The target is the 30S ribosomal protein S30 from Massilia.

Target sequence: MEVHLLARQFPLTPALRSYAQRRLRHAFSFARDKVGDVVVRLGDINGPRGGQDMQCHILVAVPGRPTLVVRDVQDNLYTAIDRAVKRAAYKVRQALMQRRSLERWGRRGLAKGRRDTRRDDPDAEA

Starting binder sequence: QTLLEIFIELSVKVGGPTFKDFVQDFVIDVIERNGNNPSKEELEIMITIIEYLLKNFPDADPKPIAKLKRLLRLVEELAAQ

Folding the sequences together gives this model.
């Protein structure tokens, strides 16, 4: 899992970069081999909104599933990151559970009369 | 059809409809700042997104993939100027 950090009109400080990368790696540790790369765009979106103006926009590639997208806007960028990452991790868990269920339904139909030719782990073989 | 419109179209054809909001949000920022002439920094962001799509969606339709690879080369040339 590779993480790409992009900034909208403000500098990515080393502290912010380190925080976002660490937070993402921790949140997706349950699925390191089951997700593709992550793109995170951080930005100040003030002007149109006023008030809450710090956005974290996350894309997560999940093989065999549509790309997962989350967006969170807060008055603090670290809070926007925390909430967006938490929601993205939750969506990844749901997508991986759904993918496993679809693969089991397909195998049940093809492998009728044969049971469990694969390991019993959360990510059924794709 | 402009460079930025082609970028959105191919990103969505390869990455799927959920990709649309992400690339549209980026393209709106480009247009507000630089019109249809993205800065070097904005071109480098486009390169990052295109490379992400090519790496993470290898089973997408070959025609959009081939067009996206051509777009990548064009954007890389523009960024090198």
């Amino acid at each position: 899992m590779e993480v790409h950090l992009l900034a909208r009109q403000f500098p990515l400080t080393p502290a912010l970069r380190s925080y976002a990368q660490r937070r993402l790696r921790h949140a997706f540790s349950f699925a390191r081999d089951k997700v593709g790369d992550v793109v995170v765009r951080l930005g100040d979106i003030n002007g149109p909104r006023g008030g809450q103006d710090m956005q974290c926009h996350i894309l997560v590639a999940v093989p065999g599933r549509p790309t997962l997208v989350v967006r969170d806007v807060q008055d603090n960028l670290y809070t926007a990151i925390d909430r967006a990452v938490k929601r993205a991790a939750y969506k990844v868990r749901q997508a991986l559970m759904q993918r496993r269920s679809l693969e089991r339904w397909g195998r049940r139909g093809l492998a009728k009369g044969r049971r469990d030719t694969r390991r019993d782990d959360p990510d059924a073989e794709a | 059809q402009t460079l930025l419109e082609i970028f959105i179209e191919l990103s969505v054809k390869v990455g799927g409809p959920t990709f649309k909001d992400f690339v549209q949000d980026f393209v709106i920022d480009v247009i507000e700042r630089n019109g249809n002439n993205p800065s070097k920094e904005e071109l480098e962001i486009m390169i990052t997104i295109i490379e992400y799509l090519l790496k993470n969606f290898p089973d997408a339709d070959p025609k959009p993939i081939a067009k996206l690879k051509r777009l990548l080369r064009l954007v890389e040339e523009l960024a090198a100027q």

All structures here are predicted, and every verdict on binding is computed from them rather than measured.

## Variant 1: D25G

D25, in the binder's second helix, forms a salt bridge with the target's R41. What would you expect from D25G?

Expect weaker binding, most likely. The variant has no reliable pose on the target. Glycine removes the charge and tends to loosen a helix, and either could be responsible. The starting design remains the current lead.

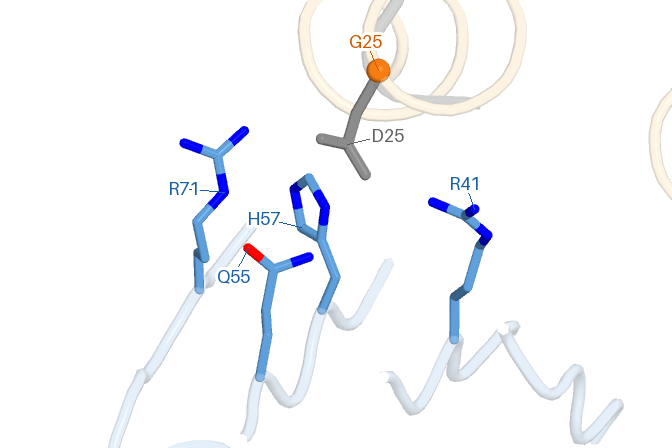
D25G laid onto the earlier pose, with the old residue in gray, the new in orange and target R41, Q55, H57 and R71 in blue. In every panel, a dashed line is a polar contact in that particular model; some don't hold up in repeat predictions, and the text doesn't count them.

## Variant 2: I45D

In the binder's third helix, I45 rests against target L6. Does I45D make the binder less effective?

No, it is predicted to be more effective, and I45D joins the current lead. D45 still touches target L6, and binder I49 now does too. The acid may suit the nearby target R8, although no salt bridge appears between them.

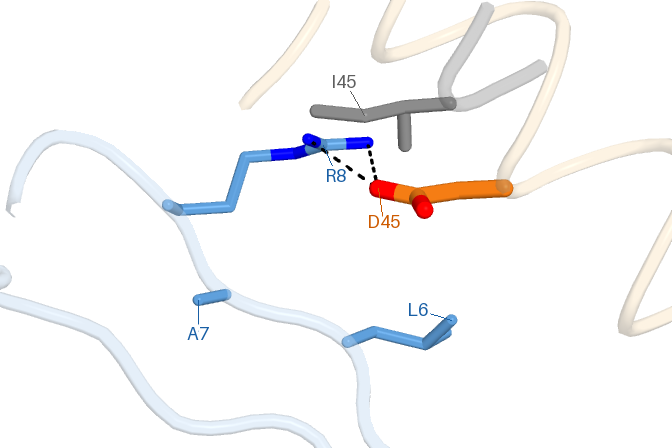
I45D beside target L6, A7 and R8.

## Variant 3: D29N

D29, in the binder's second helix, lies against target R8 and forms salt bridges with both R8 and R41. What does D29N do to affinity?

It lowers the predicted affinity, and the edit is dropped. No dependable pose emerges. Asparagine is nearly the same size as aspartate but neutral, which points to the lost charge as the cause.

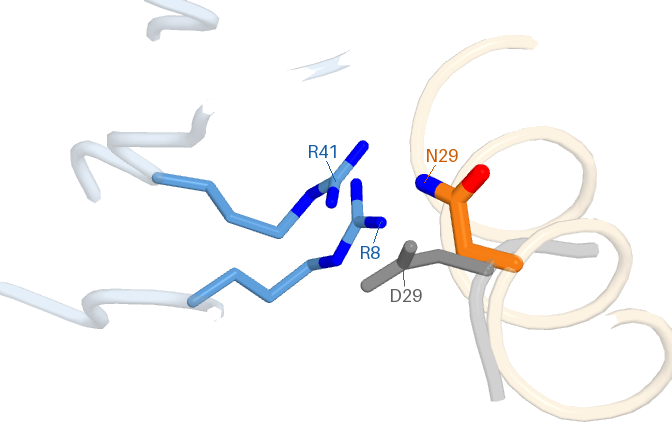
D29N with target R8 and R41.

## Variant 4: D25Q

In the current lead, binder D25 pairs with the target's R41, hydrogen-bonds to its Q55 and touches its H57. How would you expect D25Q to fare?

Expect it to bind more weakly, so D25 stays. The variant's placement is uncertain. Glutamine suits a helix and can form hydrogen bonds, so the missing charge is a likelier common explanation for D25G and D25Q than flexibility.

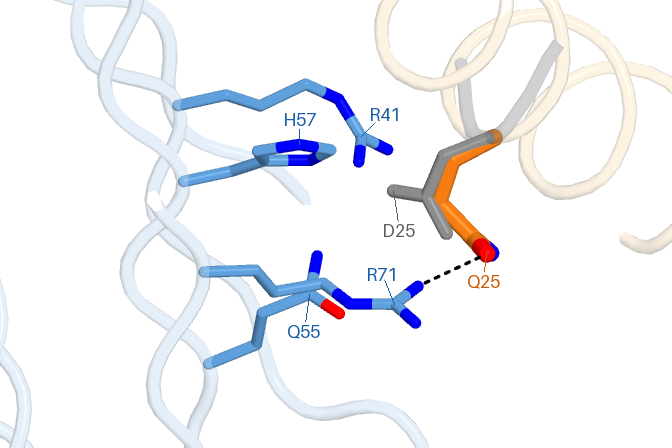
D25Q with target R41, Q55, H57 and R71.

## Variant 5: F19T

F19, early in the binder's second helix, sits against target L59 and T67. Does F19T render the binder less effective?

No, it is predicted to be far more effective, and the edit is carried forward. T19 only grazes target T67, but binder G15 gains a backbone-to-backbone hydrogen bond with that residue. Binder Y52 picks up target A61 and a hydrogen bond to T67, giving up V38 and a bond to the D37 backbone. Removing the bulky ring probably lets its neighbors settle against the target's loop.

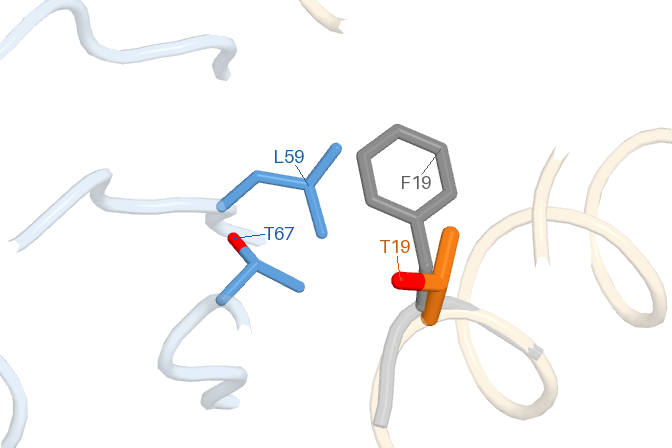
F19T beside target L59 and T67.

## Variant 6: F57N

F57, in a binder loop, leans on P66 and T67 in a target loop. What does F57N do to affinity?

Computed affinity falls, and the current lead stands. N57 hardly reaches target T67, and the contacts that binder G15 and Y52 gained with F19T disappear. A large ring here seems to help hold the two loops together.

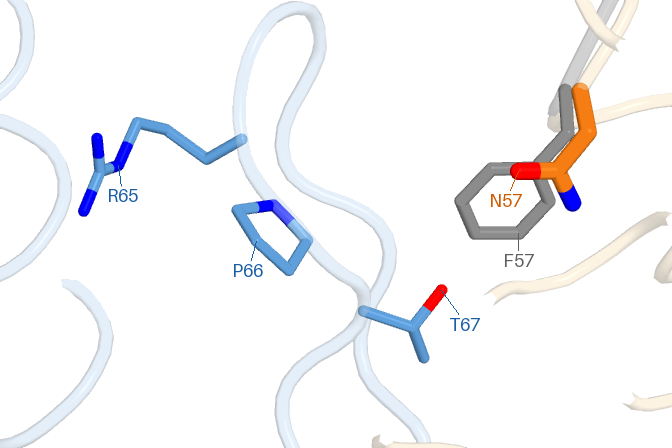
F57N with target R65, P66 and T67.

## Variant 7: F22Y

From the binder's second helix, F22 presses on R41, H57 and L59 in the target's strands. What would you expect from F22Y?

Expect much weaker binding; the edit is not kept. Y22 retains target H57 and L59 and touches I58 and V69, but leaves R41. The added hydroxyl may be hard to accommodate, pushing the ring out of position.

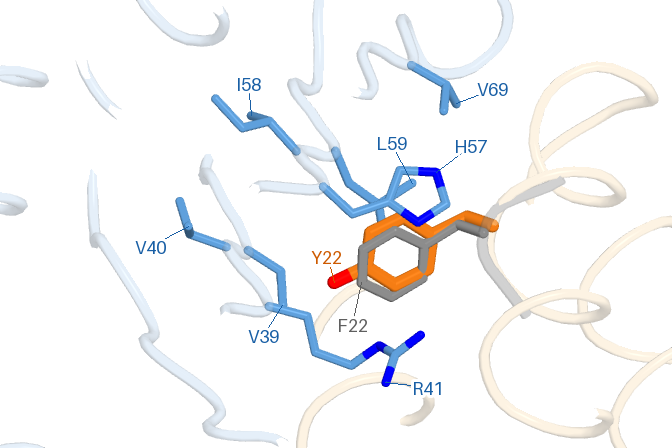
F22Y among target residues including R41, H57, I58, L59 and V69.

## Variant 8: F22I

F22I puts a branched aliphatic side chain in place of the binder ring that covers target R41, H57 and L59. Does this make the binder less effective?

Yes, far less effective in the prediction, so F22 stays. I22 reaches target H57 and L59 but not R41, and binder Y52 and F57 each lose a contact with the target's loop. Hydrophobicity alone is apparently insufficient without the broad, flat shape.

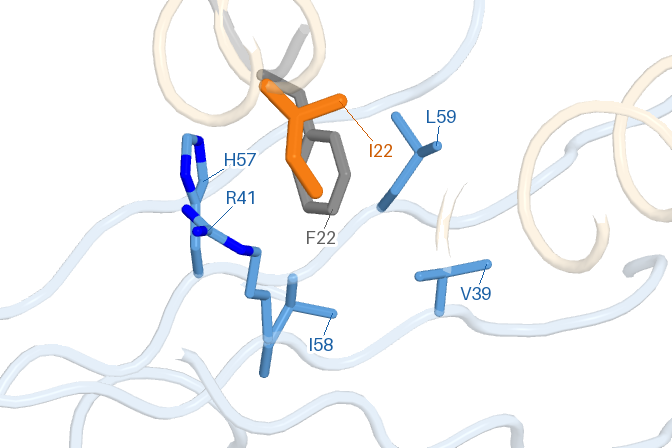
F22I with target V39, R41, H57, I58 and L59.

## Variant 9: F22S

F22S places a small polar residue where binder F22 meets target R41, H57 and L59. What happens to affinity?

Predicted affinity drops sharply, and the current lead is unchanged. The variant cannot be placed with confidence. Taken together, these edits at position 22 suggest that the patch needs a ring that is both large and nonpolar.

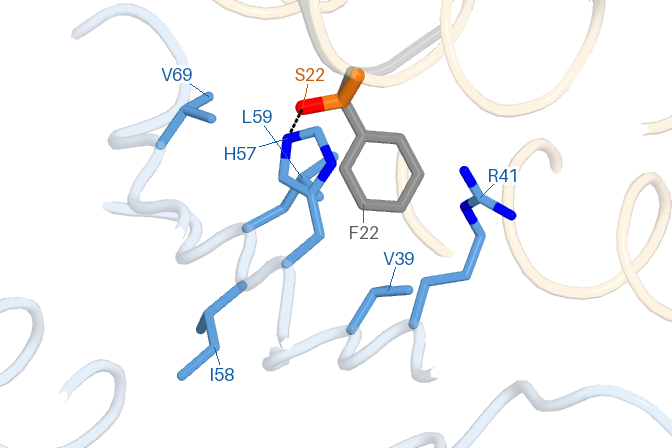
F22S with target V39, R41, H57, I58, L59 and V69.

## Variant 10: F57Y

F57Y adds a hydroxyl to the binder ring lying against target P66 and T67. What would you expect of this variant?

Expect stronger binding, probably, and F57Y enters the current lead. Y57 rests on target A61 and T67 and hydrogen-bonds to the backbone of V62, R65 and T67. Binder P17 now meets target P66, and binder T18 and T19 gain bonds to T67, while Y52 loses its own. Tyrosine likely works by keeping the ring while offering a partner to the loop's exposed backbone.

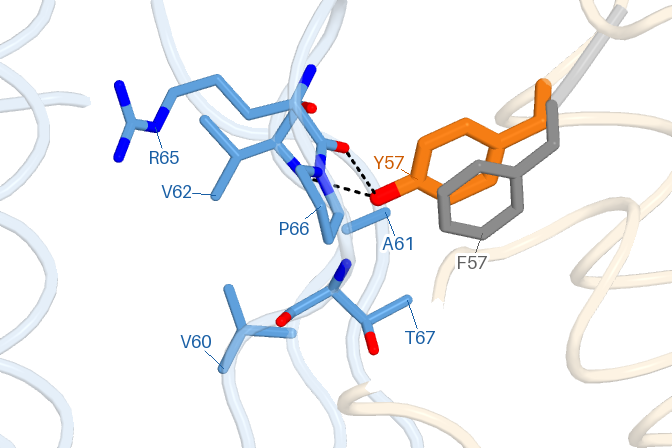
F57Y with target V60, A61, V62, R65, P66 and T67.

## Variant 11: D29L

Binder D29 still bridges target R8 and R41. Does the nonpolar replacement D29L leave the binder less effective?

Yes, predicted binding weakens, and D29 is retained. L29 merely brushes target Q9 and R41, and several contacts with the target's loop are lost. Binder D45 forms a salt bridge with target R8, but this apparently cannot replace an acid at position 29.

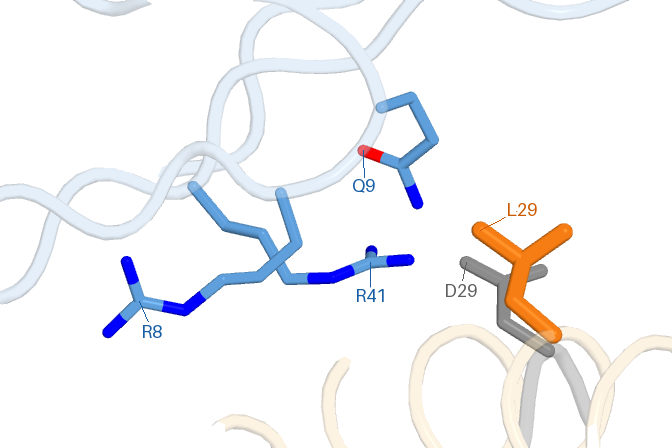
D29L near target R8, Q9 and R41.

## Variant 12: D25Y

Binder D25 now has hydrogen bonds to target Q55 and H57 alongside its salt bridge with R41. What does D25Y do to affinity?

It lowers the computed affinity and is set aside. Y25 lies against target H57 and R71, without the salt bridge or either hydrogen bond. Aromatic packing seems a poor exchange for that polar network.

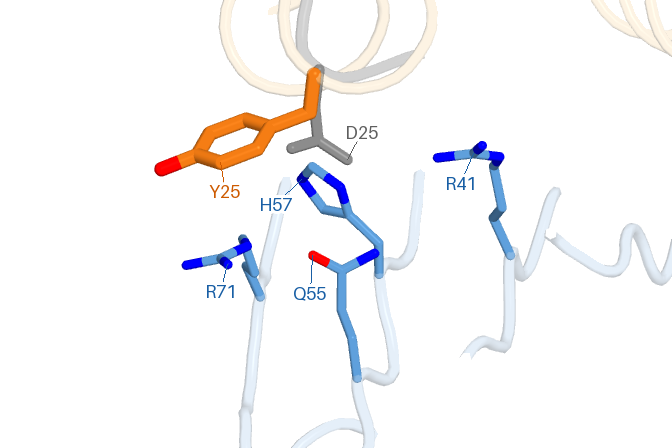
D25Y with target R41, Q55, H57 and R71.

## Variant 13: Y52V

Y52, in the binder's third helix, covers target D37, V38, V39, L59 and A61, and hydrogen-bonds to the backbone of D37, L59 and A61. What would you expect from Y52V?

Expect roughly unchanged binding; the current lead keeps Y52. V52 touches target H4, D37 and V39 with no hydrogen bonds. Binder K55, N56 and Y57 gain contacts with target D37, G36 and V62 respectively, which may compensate. A residue with many contacts is not necessarily indispensable.

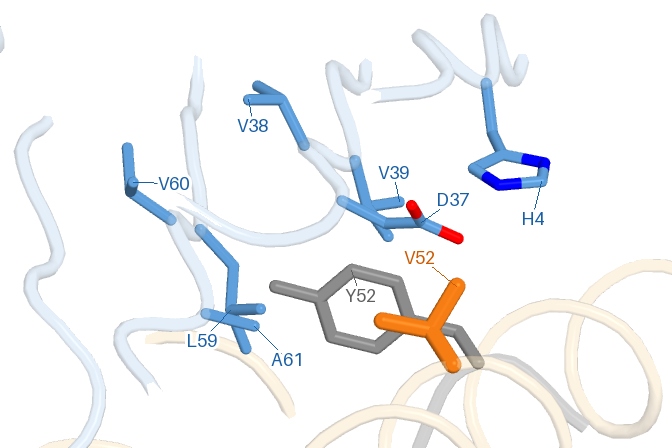
Y52V among target residues including H4, D37, V39, L59 and A61.

## Variant 14: D25L

D25L puts a hydrocarbon side chain where binder D25 engages target R41, Q55 and H57. Is the binder less effective for it?

Yes, it is modelled as less effective, and the edit is discarded. L25 contacts only target R71, and binder T18 and T19 lose hydrogen bonds to target T67. Leucine favors helices, so the loss again seems to come from removing the carboxylate.

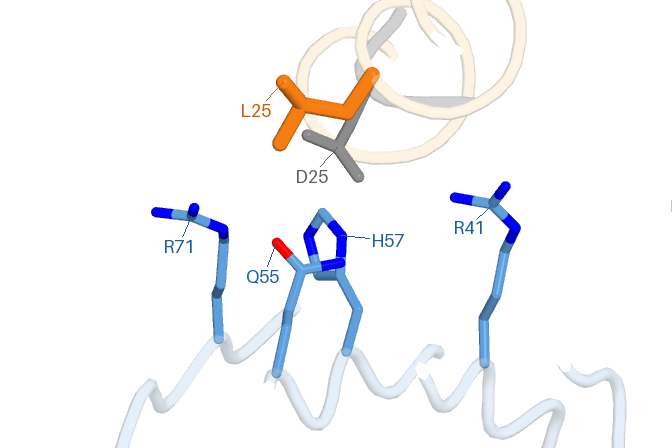
D25L with target R41, Q55, H57 and R71.

## Variant 15: F26T

F26, in the binder's second helix, lies against target R41. What does F26T do to affinity?

Nothing meaningful: predicted affinity holds steady, and F26 stays. T26 still touches target R41 and adds a hydrogen bond to it. Binder D29 loses its salt bridge to that arginine, but the backbone of binder F22 bonds to it, and binder D21 reaches target H57 and V69. The gains and losses plausibly cancel.

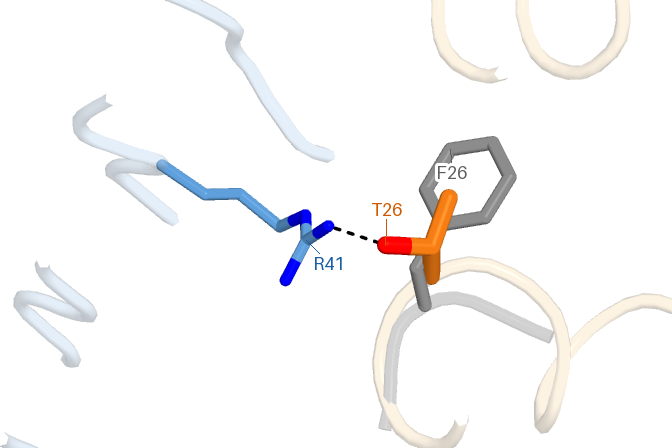
F26T beside target R41.

## Variant 16: D29W

D29W swaps the binder acid that pairs with target R8 and R41 for tryptophan. What result would you expect?

Expect far weaker binding, which leaves the current lead in place. W29 rests on target Q9 and D44, both salt bridges are gone, and binder T18 and T19 lose bonds to target T67. Bulk probably adds to the cost of losing the charge, already seen with asparagine and leucine.

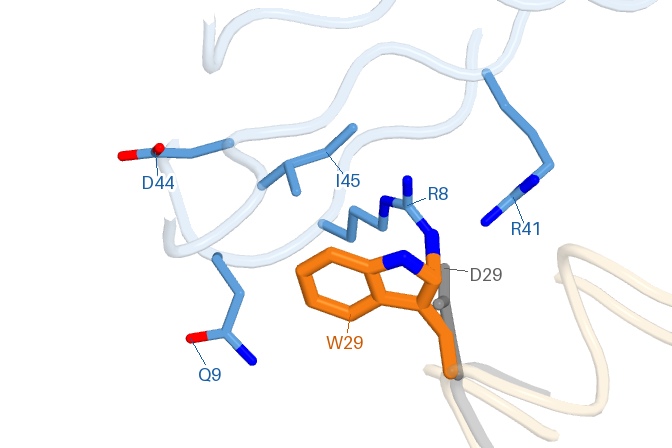
D29W with the target's R8, Q9, R41, D44 and I45.

## Variant 17: D25N

D25N turns the binder acid facing target R41, Q55 and H57 into an amide of similar shape. Does it render the binder less effective?

Yes, much less effective by prediction, so D25 remains. The binder shifts on the target, N25 bonds to the backbone of target R65, and binder G15, P17 and T18 lose loop contacts. The charge likely helps fix the pose, although the contacts do not explain why this edit costs more than the others at position 25.

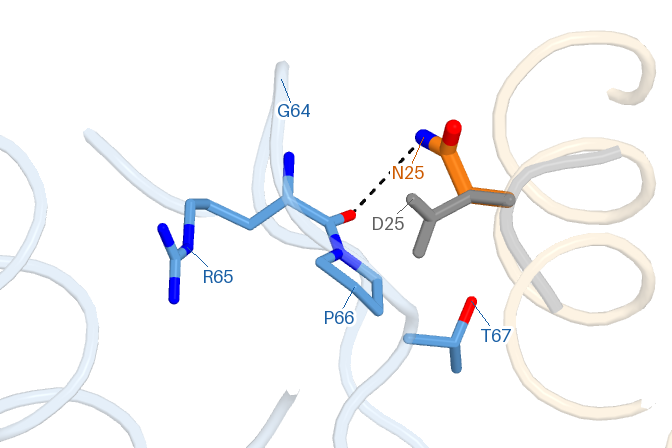
D25N with the old binder laid onto the new pose, near target G64, R65, P66 and T67.

## Variant 18: Y52W

Binder Y52 spans target D37, V38, V39, L59 and A61, bonding to the backbone of both strands. What does Y52W do to affinity?

Computed affinity stays about level, and the edit is not adopted. W52 keeps the bond to the target's D37 backbone and covers D37, V39, L59, V60, A61 and T67. Given the similar result with valine, this position seems to accept varied hydrophobic shapes.

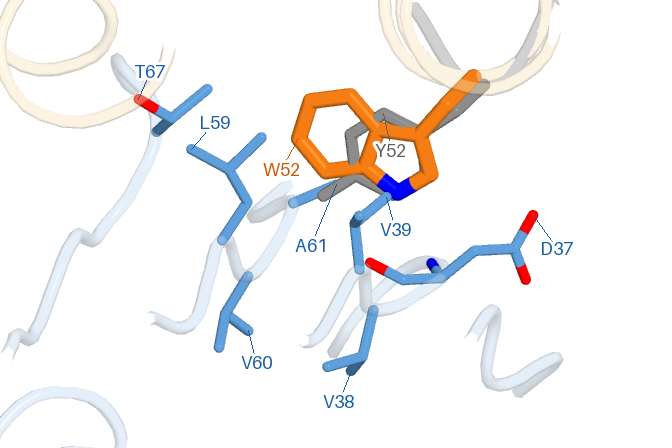
Y52W with target D37, V38, V39, L59, V60, A61 and T67.

## Variant 19: N56H

At the end of the binder's third helix, N56 touches target D37 and A61 and hydrogen-bonds to both the backbone and side chain of D37. What would you expect from N56H?

Expect much the same binding, so the current lead keeps N56. H56 retains a hydrogen bond to target D37 and the contact with A61, which may be enough at this position.

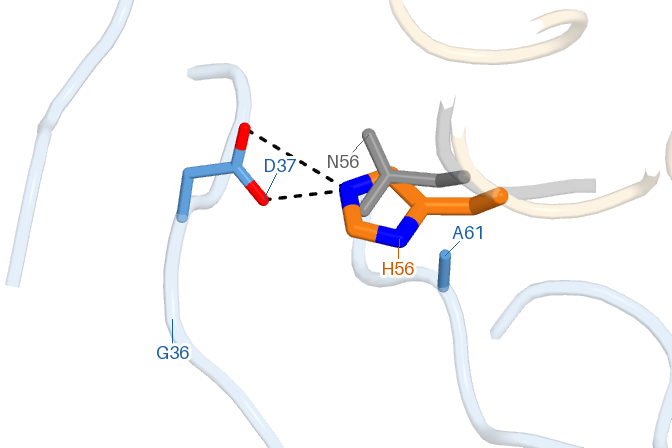
N56H beside target G36, D37 and A61.

## What the predictions favor

The best design overall carries I45D, F19T and F57Y, and is predicted to bind far better than the starting binder.

Final sequence: QTLLEIFIELSVKVGGPTTKDFVQDFVIDVIERNGNNPSKEELEDMITIIEYLLKNYPDADPKPIAKLKRLLRLVEELAAQ

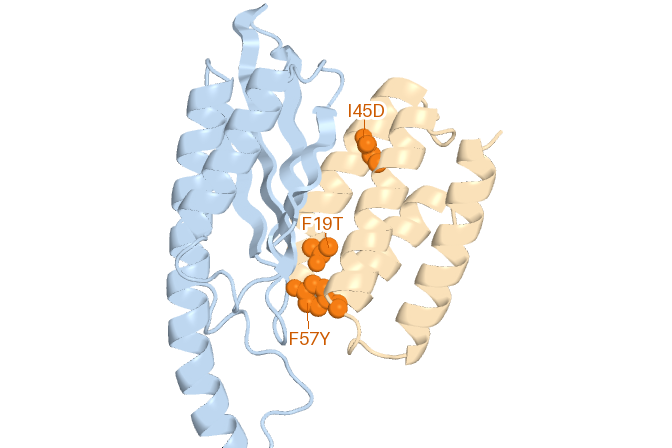
The final complex, with the target in pale blue, the binder in pale orange and the side chains changed by F19T, I45D and F57Y as orange spheres.

The predictions favor a binder whose second helix sets a phenylalanine and two acids against the target's strands. Binder F22 covers the patch around target V39, R41, H57 and L59, where tyrosine, isoleucine and serine all fare far worse. Binder D25 pairs with target R41, and binder D29 with target R8 and R41. Every neutral replacement tried for either acid weakens predicted binding, so even the closely matching asparagine is best avoided.

At the target's loop around P66 and T67, the predictions favor close approach and hydrogen bonds to the backbone. That means threonine rather than a bulky phenylalanine at binder position 19, and tyrosine at 57, where phenylalanine does less well and asparagine worse still. Near target L6 and R8, aspartate is preferred to isoleucine at binder position 45.

Other binder positions allow more freedom. Predicted binding changes little with phenylalanine or threonine at 26, with tyrosine, valine or tryptophan at 52, and with asparagine or histidine at 56.